# Nanobody substitutions against RNA polymerase subunit Rpo11

The target was DNA-directed RNA polymerase subunit Rpo11 from Thermoplasmata: MEIRKIKSTSNQLELEITGEDETLLNPITRVLLRYDDVEYASIIVDHPTSDKRRLYIRMKKGSSRDPITALEEAIKEARGELEDFREQFQKNKTA

The starting nanobody, numbered sequentially along its chain, was: DVQLQASGGGSVQAGGSLRLSCVASQNVSRFISLGWYRQVPGSQRERVALILGNFAAYAGSVEGRFTISRDNAKNSIYLQMNNLKPEDSAVYYCRALDPYEYWGQGTQVTVSS

Here is the predicted structure of the unmutated complex.
């Protein structure tokens, strides 16, 4: 996974992400959108056949967190969602 | 389990340079985020620099003076600190995120004027 900065300000972060770990990006975005201090977060696909994705994060005005901090907290919380999904899948197995 | 061992701290005069090292017990390429934080007594830890994938970001107070880097073959990350100032004096901690969070024990940096 390669990450290139497109934009980084006190309240905005835009990253270009190249690679096969798109499945991690969707849970991270869902977590970010649940935060009270996040105004907007999305994954943008400029070209459907491309392996590049853009991750955009905008913090609300007056937020005490910058978007990099919010992203790191979302990564930590997204792991919990993956573990919960894994547990539910394990309970439904017949093996 | 991940263990992080930070080293390279010391005393230096203002304007000097130091290079911090952090060796991981696991392959550093597995971590989503790798970084350096610092703390002075009585304050919260603050982020100094991080690597998120191939993207590096810095606190404004150190940008242009500090450089974070990674050596996957040595399972290490580094912080090159140039043009050091007395306000850079702190205990420096390395941190890895996988979505679990791991911290090193810290290494003291003291910059005298």
């Amino acid at each position: 996974m390669e990450i290139r900065k497109i934009k980084s300000t006190s309240n905005q972060l835009e990253l270009e992400i190249t690679g096969e770990d798109e499945t991690l990006l969707n849970p991270i975005t869902r977590v970010l959108l649940r935060y009270d201090d996040v105004e907007y977060a999305s994954i943008i696909v400029d070209h459907p056949t491309s392996d590049k994705r853009r991750l955009y994060i905008r913090m609300k005005k007056g937020s005490s967190r910058d978007p990099i901090t919010a992203l790191e907290e979302a990564i930590k919380e997204a792991r919990g969602e993956l573990e919960d999904f894994r547990e539910q899948f394990q309970k439904n197995k017949t093996a | 389990d991940v263990q992080l061992q930070a080293s390279g701290g010391g005393s230096v005069q203002a304007g000097g340079s130091l290079r911090l090292s952090c060796v991981a017990s696991q392959n550093v390429s597995r971590f989503i985020s790798l970084g350096w934080y610092r703390q002075v007594p009585g304050s919260q830890r603050e982020r100094v620099a991080l690597i998120l994938g191939n993207f590096a970001a810095y606190a404004g107070s150190v940008e242009g003076r500090f450089t974070i880097s990674r050596d996957n073959a040595k399972n290490s990350i580094y912080l090159q600190m140039n043009n050091l100032k007395p306000e850079d004096s702190a205990v420096y901690y390395c941190r890895a995120l996988d979505p679990y969070e791991y911290w090193g024990q810290g290494t003291q940096v003291t910059v005298s004027s």

Nothing here was measured, and all structures and outcomes came from computational prediction.

## Arg30Ser + Pro99Ser

The nanobody's Arg30 (CDR1) had no stable target contact, while Pro99 (CDR3) rested on the target's Ile75 and Arg79. The mutant ranked better and became the parent.

The serines only grazed the target, but neighboring Ile32 gained packing against its Lys76 and Arg79, and the nanobody's Arg95 no longer sat near the like-charged Lys76. This rearrangement may have outweighed the packing lost at Pro99, Leu52 and Leu97.

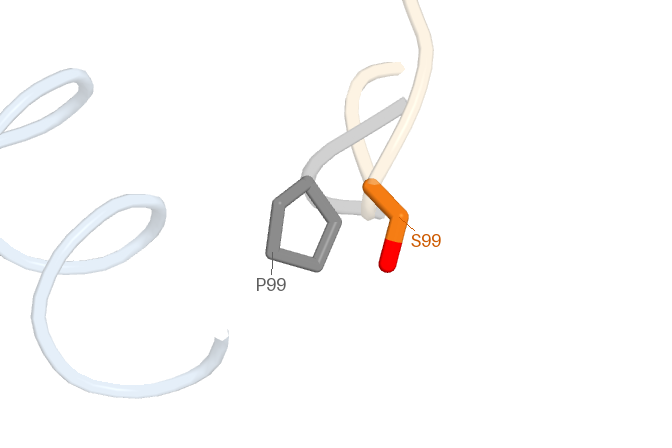
Pro99Ser, with the old binder overlaid on the new pose; old side chains are gray, new ones orange and target residues blue, though none is close enough to appear here. Each close-up shows one of several predicted models, with close polar atoms joined by dashes; the discussion ignores those that don't recur across predictions.

## Gly53Ser + Ser99Lys

Gly53 (CDR2) lay at the edge of the target's Ile3, and Ser99 brushed its Lys76. The pair was computed to be favorable and was carried forward.

Ser53 packed against Ile3 and hydrogen-bonded to the backbone of the target's Met1, while Lys99 remained peripheral. The hydroxyl's hold on the N-terminus may have helped, but neither substitution was tested alone.

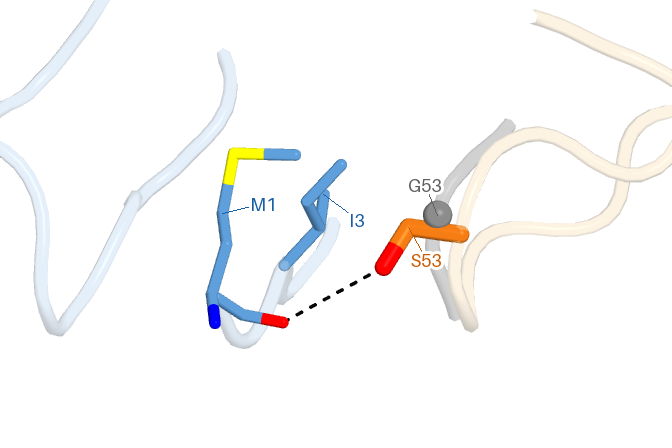
Gly53Ser beside target Met1 and Ile3.

## Ile32Glu + Leu52Val

Ile32 lay across the target's helical residues Ile75, Lys76 and Arg79, and Leu52 also touched Ile75. This mutant ranked far worse than the parent.

The model could not place it reliably. Although glutamate might seem suited to two basic neighbors, their long side chains also offer nonpolar surface, which isoleucine probably covered better. Valine also shortened the reach toward Ile75.

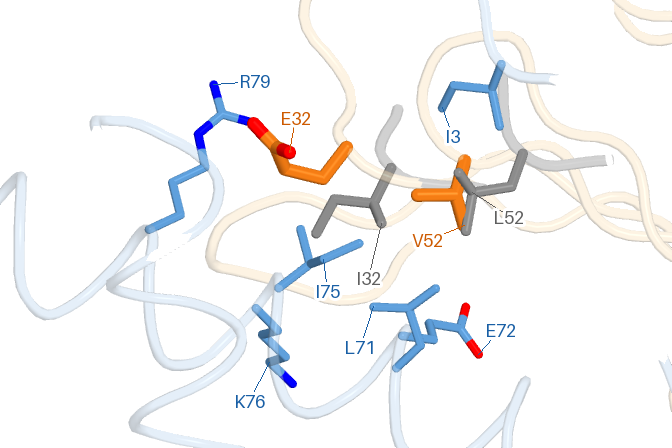
Ile32Glu + Leu52Val among target Leu71, Glu72, Ile75, Lys76 and Arg79.

## Ile32Tyr + Asn54Leu + Leu97Glu

Ile32 sat on the target helix, and Leu97 leaned on the target's Glu72. Asn54 hydrogen-bonded to the target's Glu2 and Ile3 backbone. By the model, the mutant was much less likely to bind.

No dependable pose emerged. Leucine cannot form side-chain hydrogen bonds, Glu97 would put acid beside acid, and tyrosine may have crowded the helix.

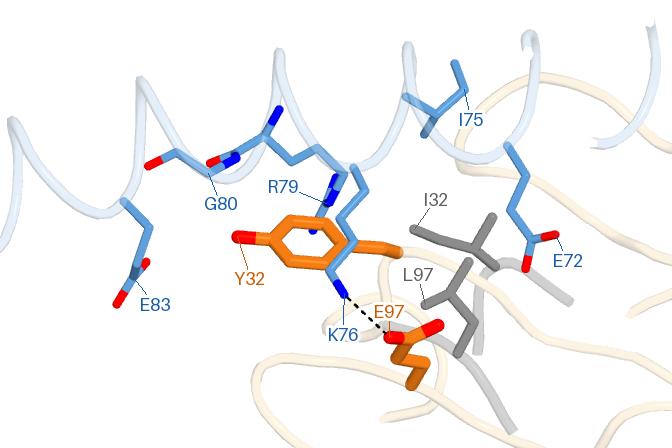
Ile32Tyr and Leu97Glu near target Glu72, Ile75, Lys76 and Arg79.

## Leu50Ile + Leu52Phe + Ala57Val + Leu97Pro

Leu50 contacted the target's Ile68 and Glu72, and Ala57 just reached Ile68. Leu52 packed against Ile75 and Leu97 against Glu72. The combination was far inferior by the score.

Phe52 spread across Ile68, Glu72 and Ile75, Val57 met Ile68, and Pro97 still touched Glu72. Ile50 lost Glu72, and Asn54 lost its packing on the target's Ile3. These contacts did not explain so large a drop, though proline may have strained CDR3.

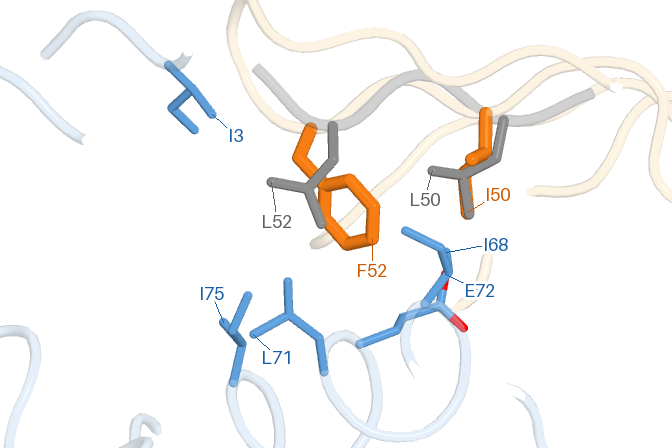
Leu52Phe and Leu50Ile with target Ile3, Ile68, Leu71, Glu72 and Ile75.

## Ile32Leu + Leu97His

Ile32 covered the target's Ile75, Lys76 and Arg79, with Leu97 against its Glu72. These substitutions were computed to be strongly unfavorable.

The binding pose became uncertain. Leucine keeps isoleucine's size but moves the branch, while histidine introduces a flat, polar ring. Either could have spoiled a close fit on the helix.

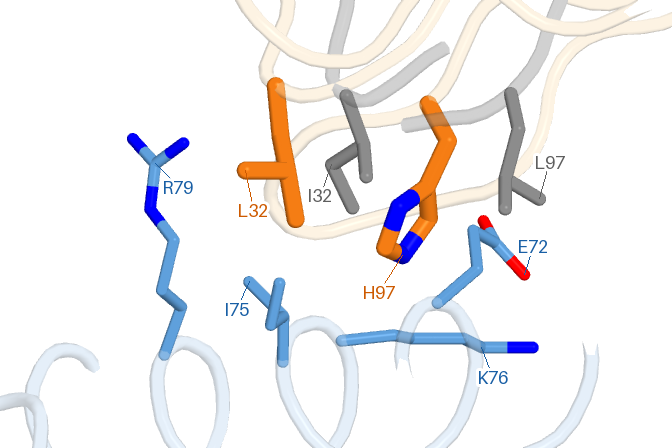
Ile32Leu + Leu97His facing target Glu72, Ile75, Lys76 and Arg79.

## Ser30Gln + Ser33Lys + Arg95Asn + Leu97Tyr

Ser30 skimmed the target's Arg79. The other three converged on its Glu72: Ser33 with a hydrogen bond, Arg95 with a salt bridge and Leu97 with packing. The mutant ranked far below the parent.

Its position on the target was unresolved. Lys33 offered a replacement positive charge, but probably could not reproduce the geometry around Glu72, especially beside a bulky tyrosine.

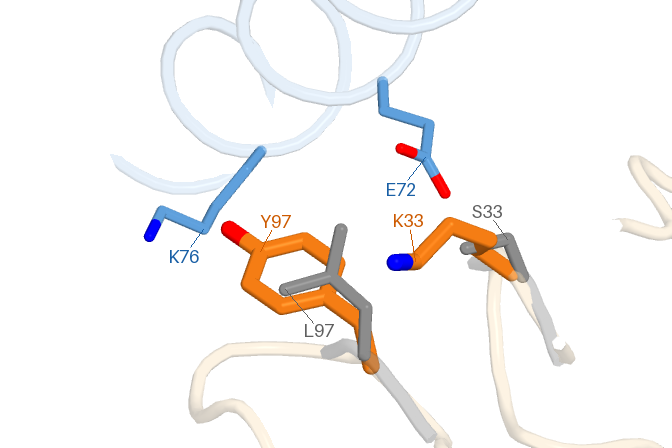
Leu97Tyr and Ser33Lys near target Glu72 and Lys76, superimposed on the parent's pose.

## Leu52Pro + Phe55Tyr + Arg95Tyr

Leu52 touched the target's Ile75, and Arg95 paired with Glu72. Phe55 lay on the target's strand residues Ile3, Lys5 and Leu15 and its helical Ile68. The model judged binding much less likely.

No convincing complex formed. Losing the salt bridge and constraining CDR2 with proline were both plausible causes, so little could be concluded about Tyr55.

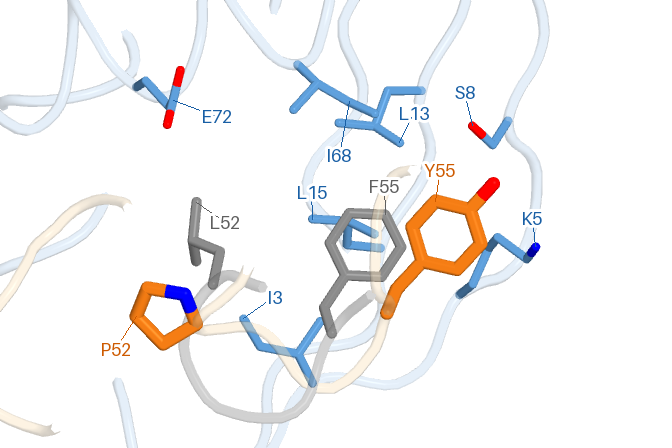
Phe55Tyr and Leu52Pro near target Ile3, Lys5, Leu15 and Ile68, overlaid on the parent's pose.

## Ile32Tyr + Ser33His + Leu52Asn + Ser53Val

Ile32 and Leu52 shared the target's Ile75, while Ser33 and Ser53 hydrogen-bonded to its Glu72 and Met1 backbone, respectively. By the score, this mutant was greatly inferior.

The model settled on no reliable arrangement. Two rings in CDR1 may have been too bulky, and CDR2 gave up both a nonpolar side chain and a hydroxyl.

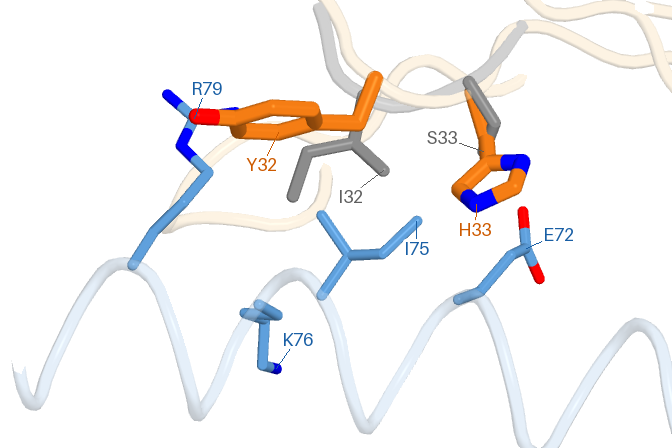
Ile32Tyr and Ser33His by target Glu72, Ile75, Lys76 and Arg79, placed in the parent's pose.

## Val28Ile + Phe55Leu + Ala56Leu + Ala57Ile

Val28 and Ala56 made no lasting target contacts. Phe55 covered the target's Ile3, Lys5, Leu15 and Ile68, and Ala57 grazed Ile68. The mutant ranked better and took over as parent.

Ile57 now packed against Ile68, a natural pairing of nonpolar side chains. However, Leu55 kept only Ile3, Leu50 lost Ile68, and Ile28 and Leu56 stayed off the interface. Contacts alone did not account for the gain, which may have involved loop shape.

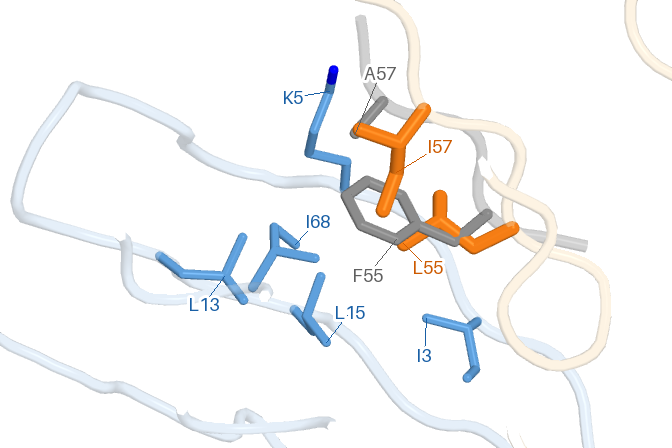
Phe55Leu and Ala57Ile with target Ile3, Lys5, Leu13, Leu15 and Ile68.

## Ile32Val + Leu50Ile + Arg95Ile + Leu97Thr

Ile32 rested on the target helix, while Leu50, Arg95 and Leu97 surrounded its Glu72. The set was computed to be highly unfavorable.

There was no trustworthy pose. Ile95 could not supply a salt bridge, and the smaller Val32 and Thr97 probably loosened the packing.

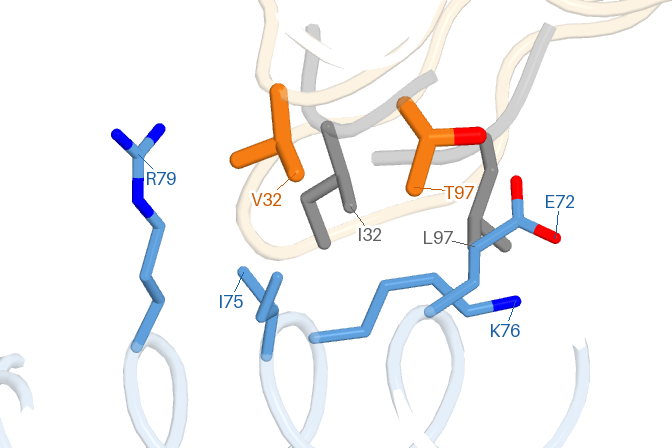
Ile32Val and Leu97Thr opposite target Glu72, Ile75, Lys76 and Arg79.

## Ser30Gly + Ser53Gly

In this parent, Ser30's backbone hydrogen-bonded to the target's Arg79, and Ser53 packed against its Ile3. The mutant ranked about level, so the parent was retained.

Both glycines made only glancing contact with those partners. Neither serine side chain seemed essential here, which cautioned against crediting Ser53 alone for the earlier gain.

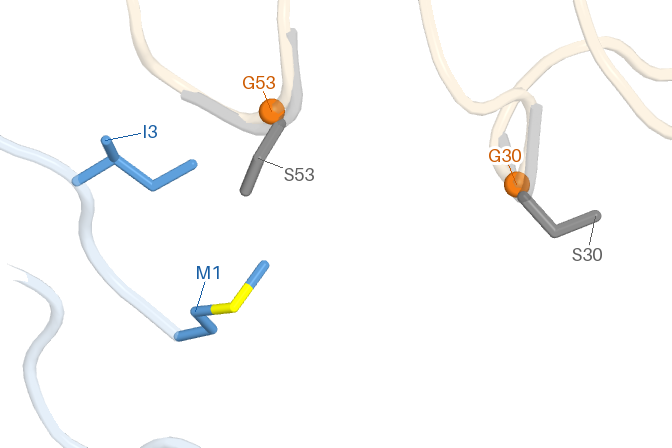
Ser53Gly and Ser30Gly, shown with target Met1 and Ile3.

## Leu52Glu + Asn54Gln + Ile57Val + Leu97Ile

Leu52 lightly touched the target's Ile3, Leu71 and Ile75, and Asn54 hydrogen-bonded to the Ile3 backbone. Ile57 met the target's Ile68, and Leu97 its Glu72. This mutant was far less likely to bind, by the model.

Its placement was unreliable. Glu52 would bring charge into nonpolar surroundings, and the longer glutamine may have misaligned the backbone hydrogen bond.

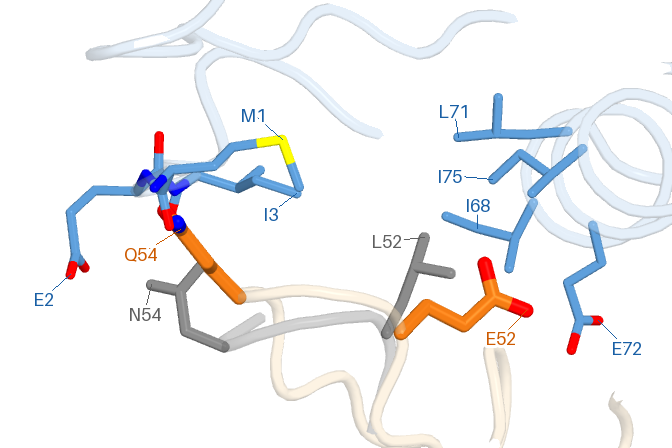
Leu52Glu and Asn54Gln near target Glu2, Ile3, Leu71 and Ile75, mapped onto the parent's pose.

## Ser33Gly + Arg95Ser

Ser33 hydrogen-bonded to the target's Glu72, and Arg95 formed a salt bridge with it. Changing both ranked far worse.

The model lost confidence in the pose. With no added bulk to blame, this was the clearest hint that Glu72 needed its polar partners, although their separate contributions remained unknown.

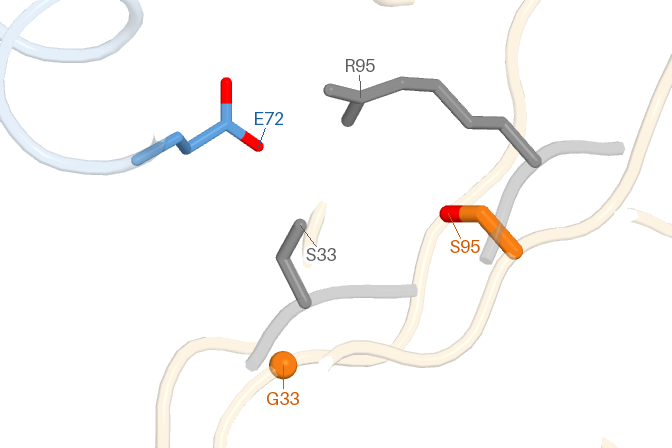
Ser33Gly + Arg95Ser around target Glu72.

## Phe31Glu + Ile32Leu + Asn54Asp + Asp98Glu

The target's Arg79 was brushed by Phe31, packed against Ile32 and salt-bridged to Asp98. Asn54 lay along its Glu2 and Ile3. The score put the mutant far behind the parent.

No clear binding mode remained, despite the extra acid offered to Arg79. Asp54 may have been repelled by Glu2, and Ile32Leu had already appeared in another poorly ranked mutant.

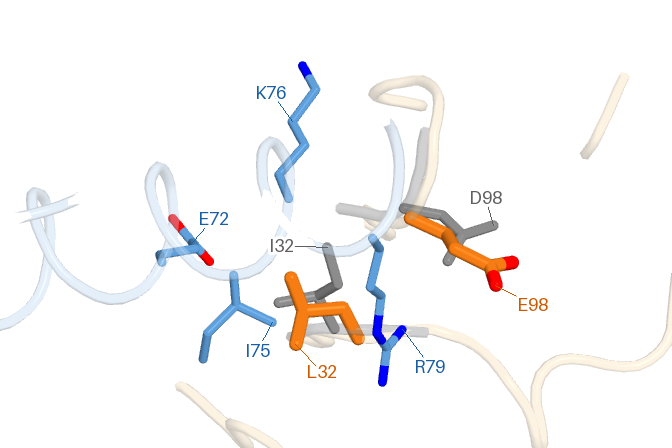
Ile32Leu and Asp98Glu beside target Ile75, Lys76 and Arg79.

## Phe31Leu + Leu34Ile + Leu55Trp

Phe31 grazed the target's Arg79, Leu34 had no consistent contact, and Leu55 packed only against the target's Ile3. The mutant was superior by the score and became the parent.

Trp55 spanned Ile3, Lys5, Leu13, Leu15 and Ile68, while positions 31 and 34 stayed peripheral and Ser33 and Asn54 lost some packing. The broad indole plausibly suited this largely nonpolar patch, though it was not tested alone, and the earlier gain with Leu55 suggested that coverage was not everything.

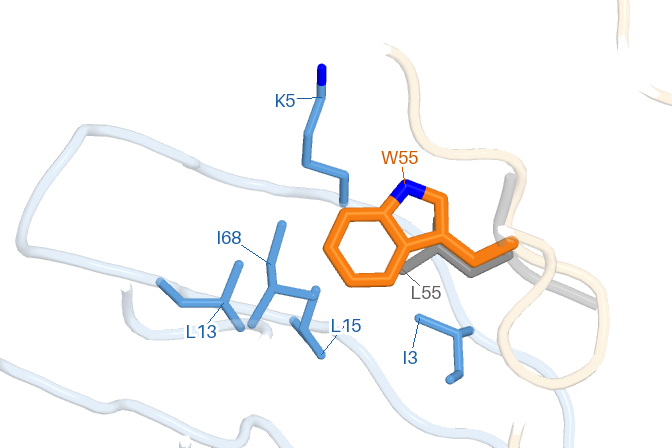
Leu55Trp against target Ile3, Lys5, Leu13, Leu15 and Ile68.

## Ser30Arg + Ser53Gly + Trp55Phe + Lys99Pro

Ser30 and Lys99 skimmed the target's Arg79 and Lys76, Ser53 hydrogen-bonded to its Met1 backbone, and Trp55 covered the nonpolar patch. Restoring the starting residues was computed to be very unfavorable.

The pose could no longer be assigned with confidence. All four had been accommodated in the starting complex, so their effect probably depended on the substitutions accumulated since.

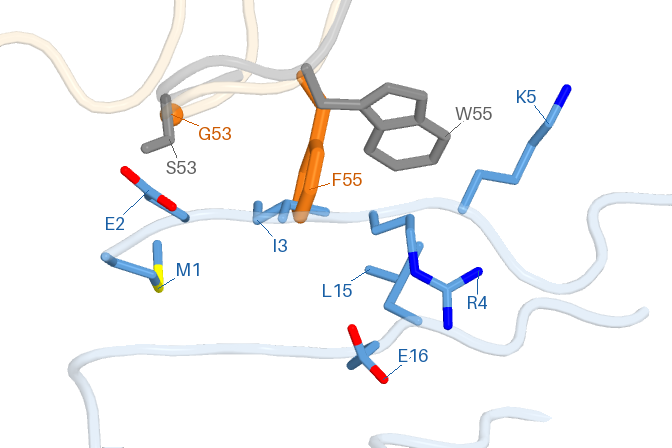
Trp55Phe and Ser53Gly near target Met1, Ile3, Lys5 and Leu15, superimposed on the parent's pose.

## The best design and the target's preferences

The Phe31Leu + Leu34Ile + Leu55Trp mutant was best overall, ranking far above the start with a confidently predicted interface. Relative to the start, it carried Val28Ile + Arg30Ser + Phe31Leu + Leu34Ile + Gly53Ser + Phe55Trp + Ala56Leu + Ala57Ile + Pro99Lys.

Its sequence was: DVQLQASGGGSVQAGGSLRLSCVASQNISSLISIGWYRQVPGSQRERVALILSNWLIYAGSVEGRFTISRDNAKNSIYLQMNNLKPEDSAVYYCRALDKYEYWGQGTQVTVSS

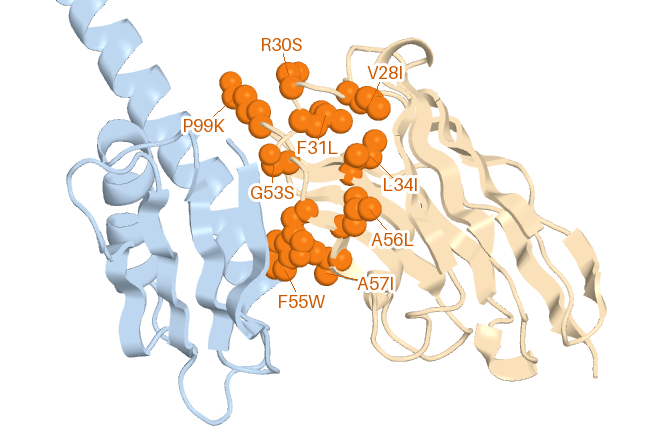
The final complex, with the target pale blue, the binder pale orange and side chains differing from the start as orange spheres.

On the target's helix, the predictions favored surrounding Glu72 with a small hydrogen-bonding residue (Ser33), a positive charge (Arg95) and aliphatic packing (Leu97). Ile32 covered the target's Ile75, Lys76 and Arg79, and the acidic Asp98 paired with Arg79. Framework Arg47, never varied, formed a salt bridge with the target's Asp66 and a hydrogen bond with its Thr69.

In CDR2, they favored nonpolar side chains, with Trp55 over the target's strands and Ile57 on its Ile68. The short, neutral Asn54 bonded to the target's Ile3 backbone, and Ser53, which seemed less critical, to that of Met1.

The predictions argued against stripping Glu72 of its partners, placing acids beside it or the target's Glu2, or disturbing the nanobody's Ile32, Leu52 and Leu97. Every mutant altering one of those three ranked far worse, even when that replacement was conservative. Since substitutions always came in groups, the evidence applied to combinations more firmly than to any single residue.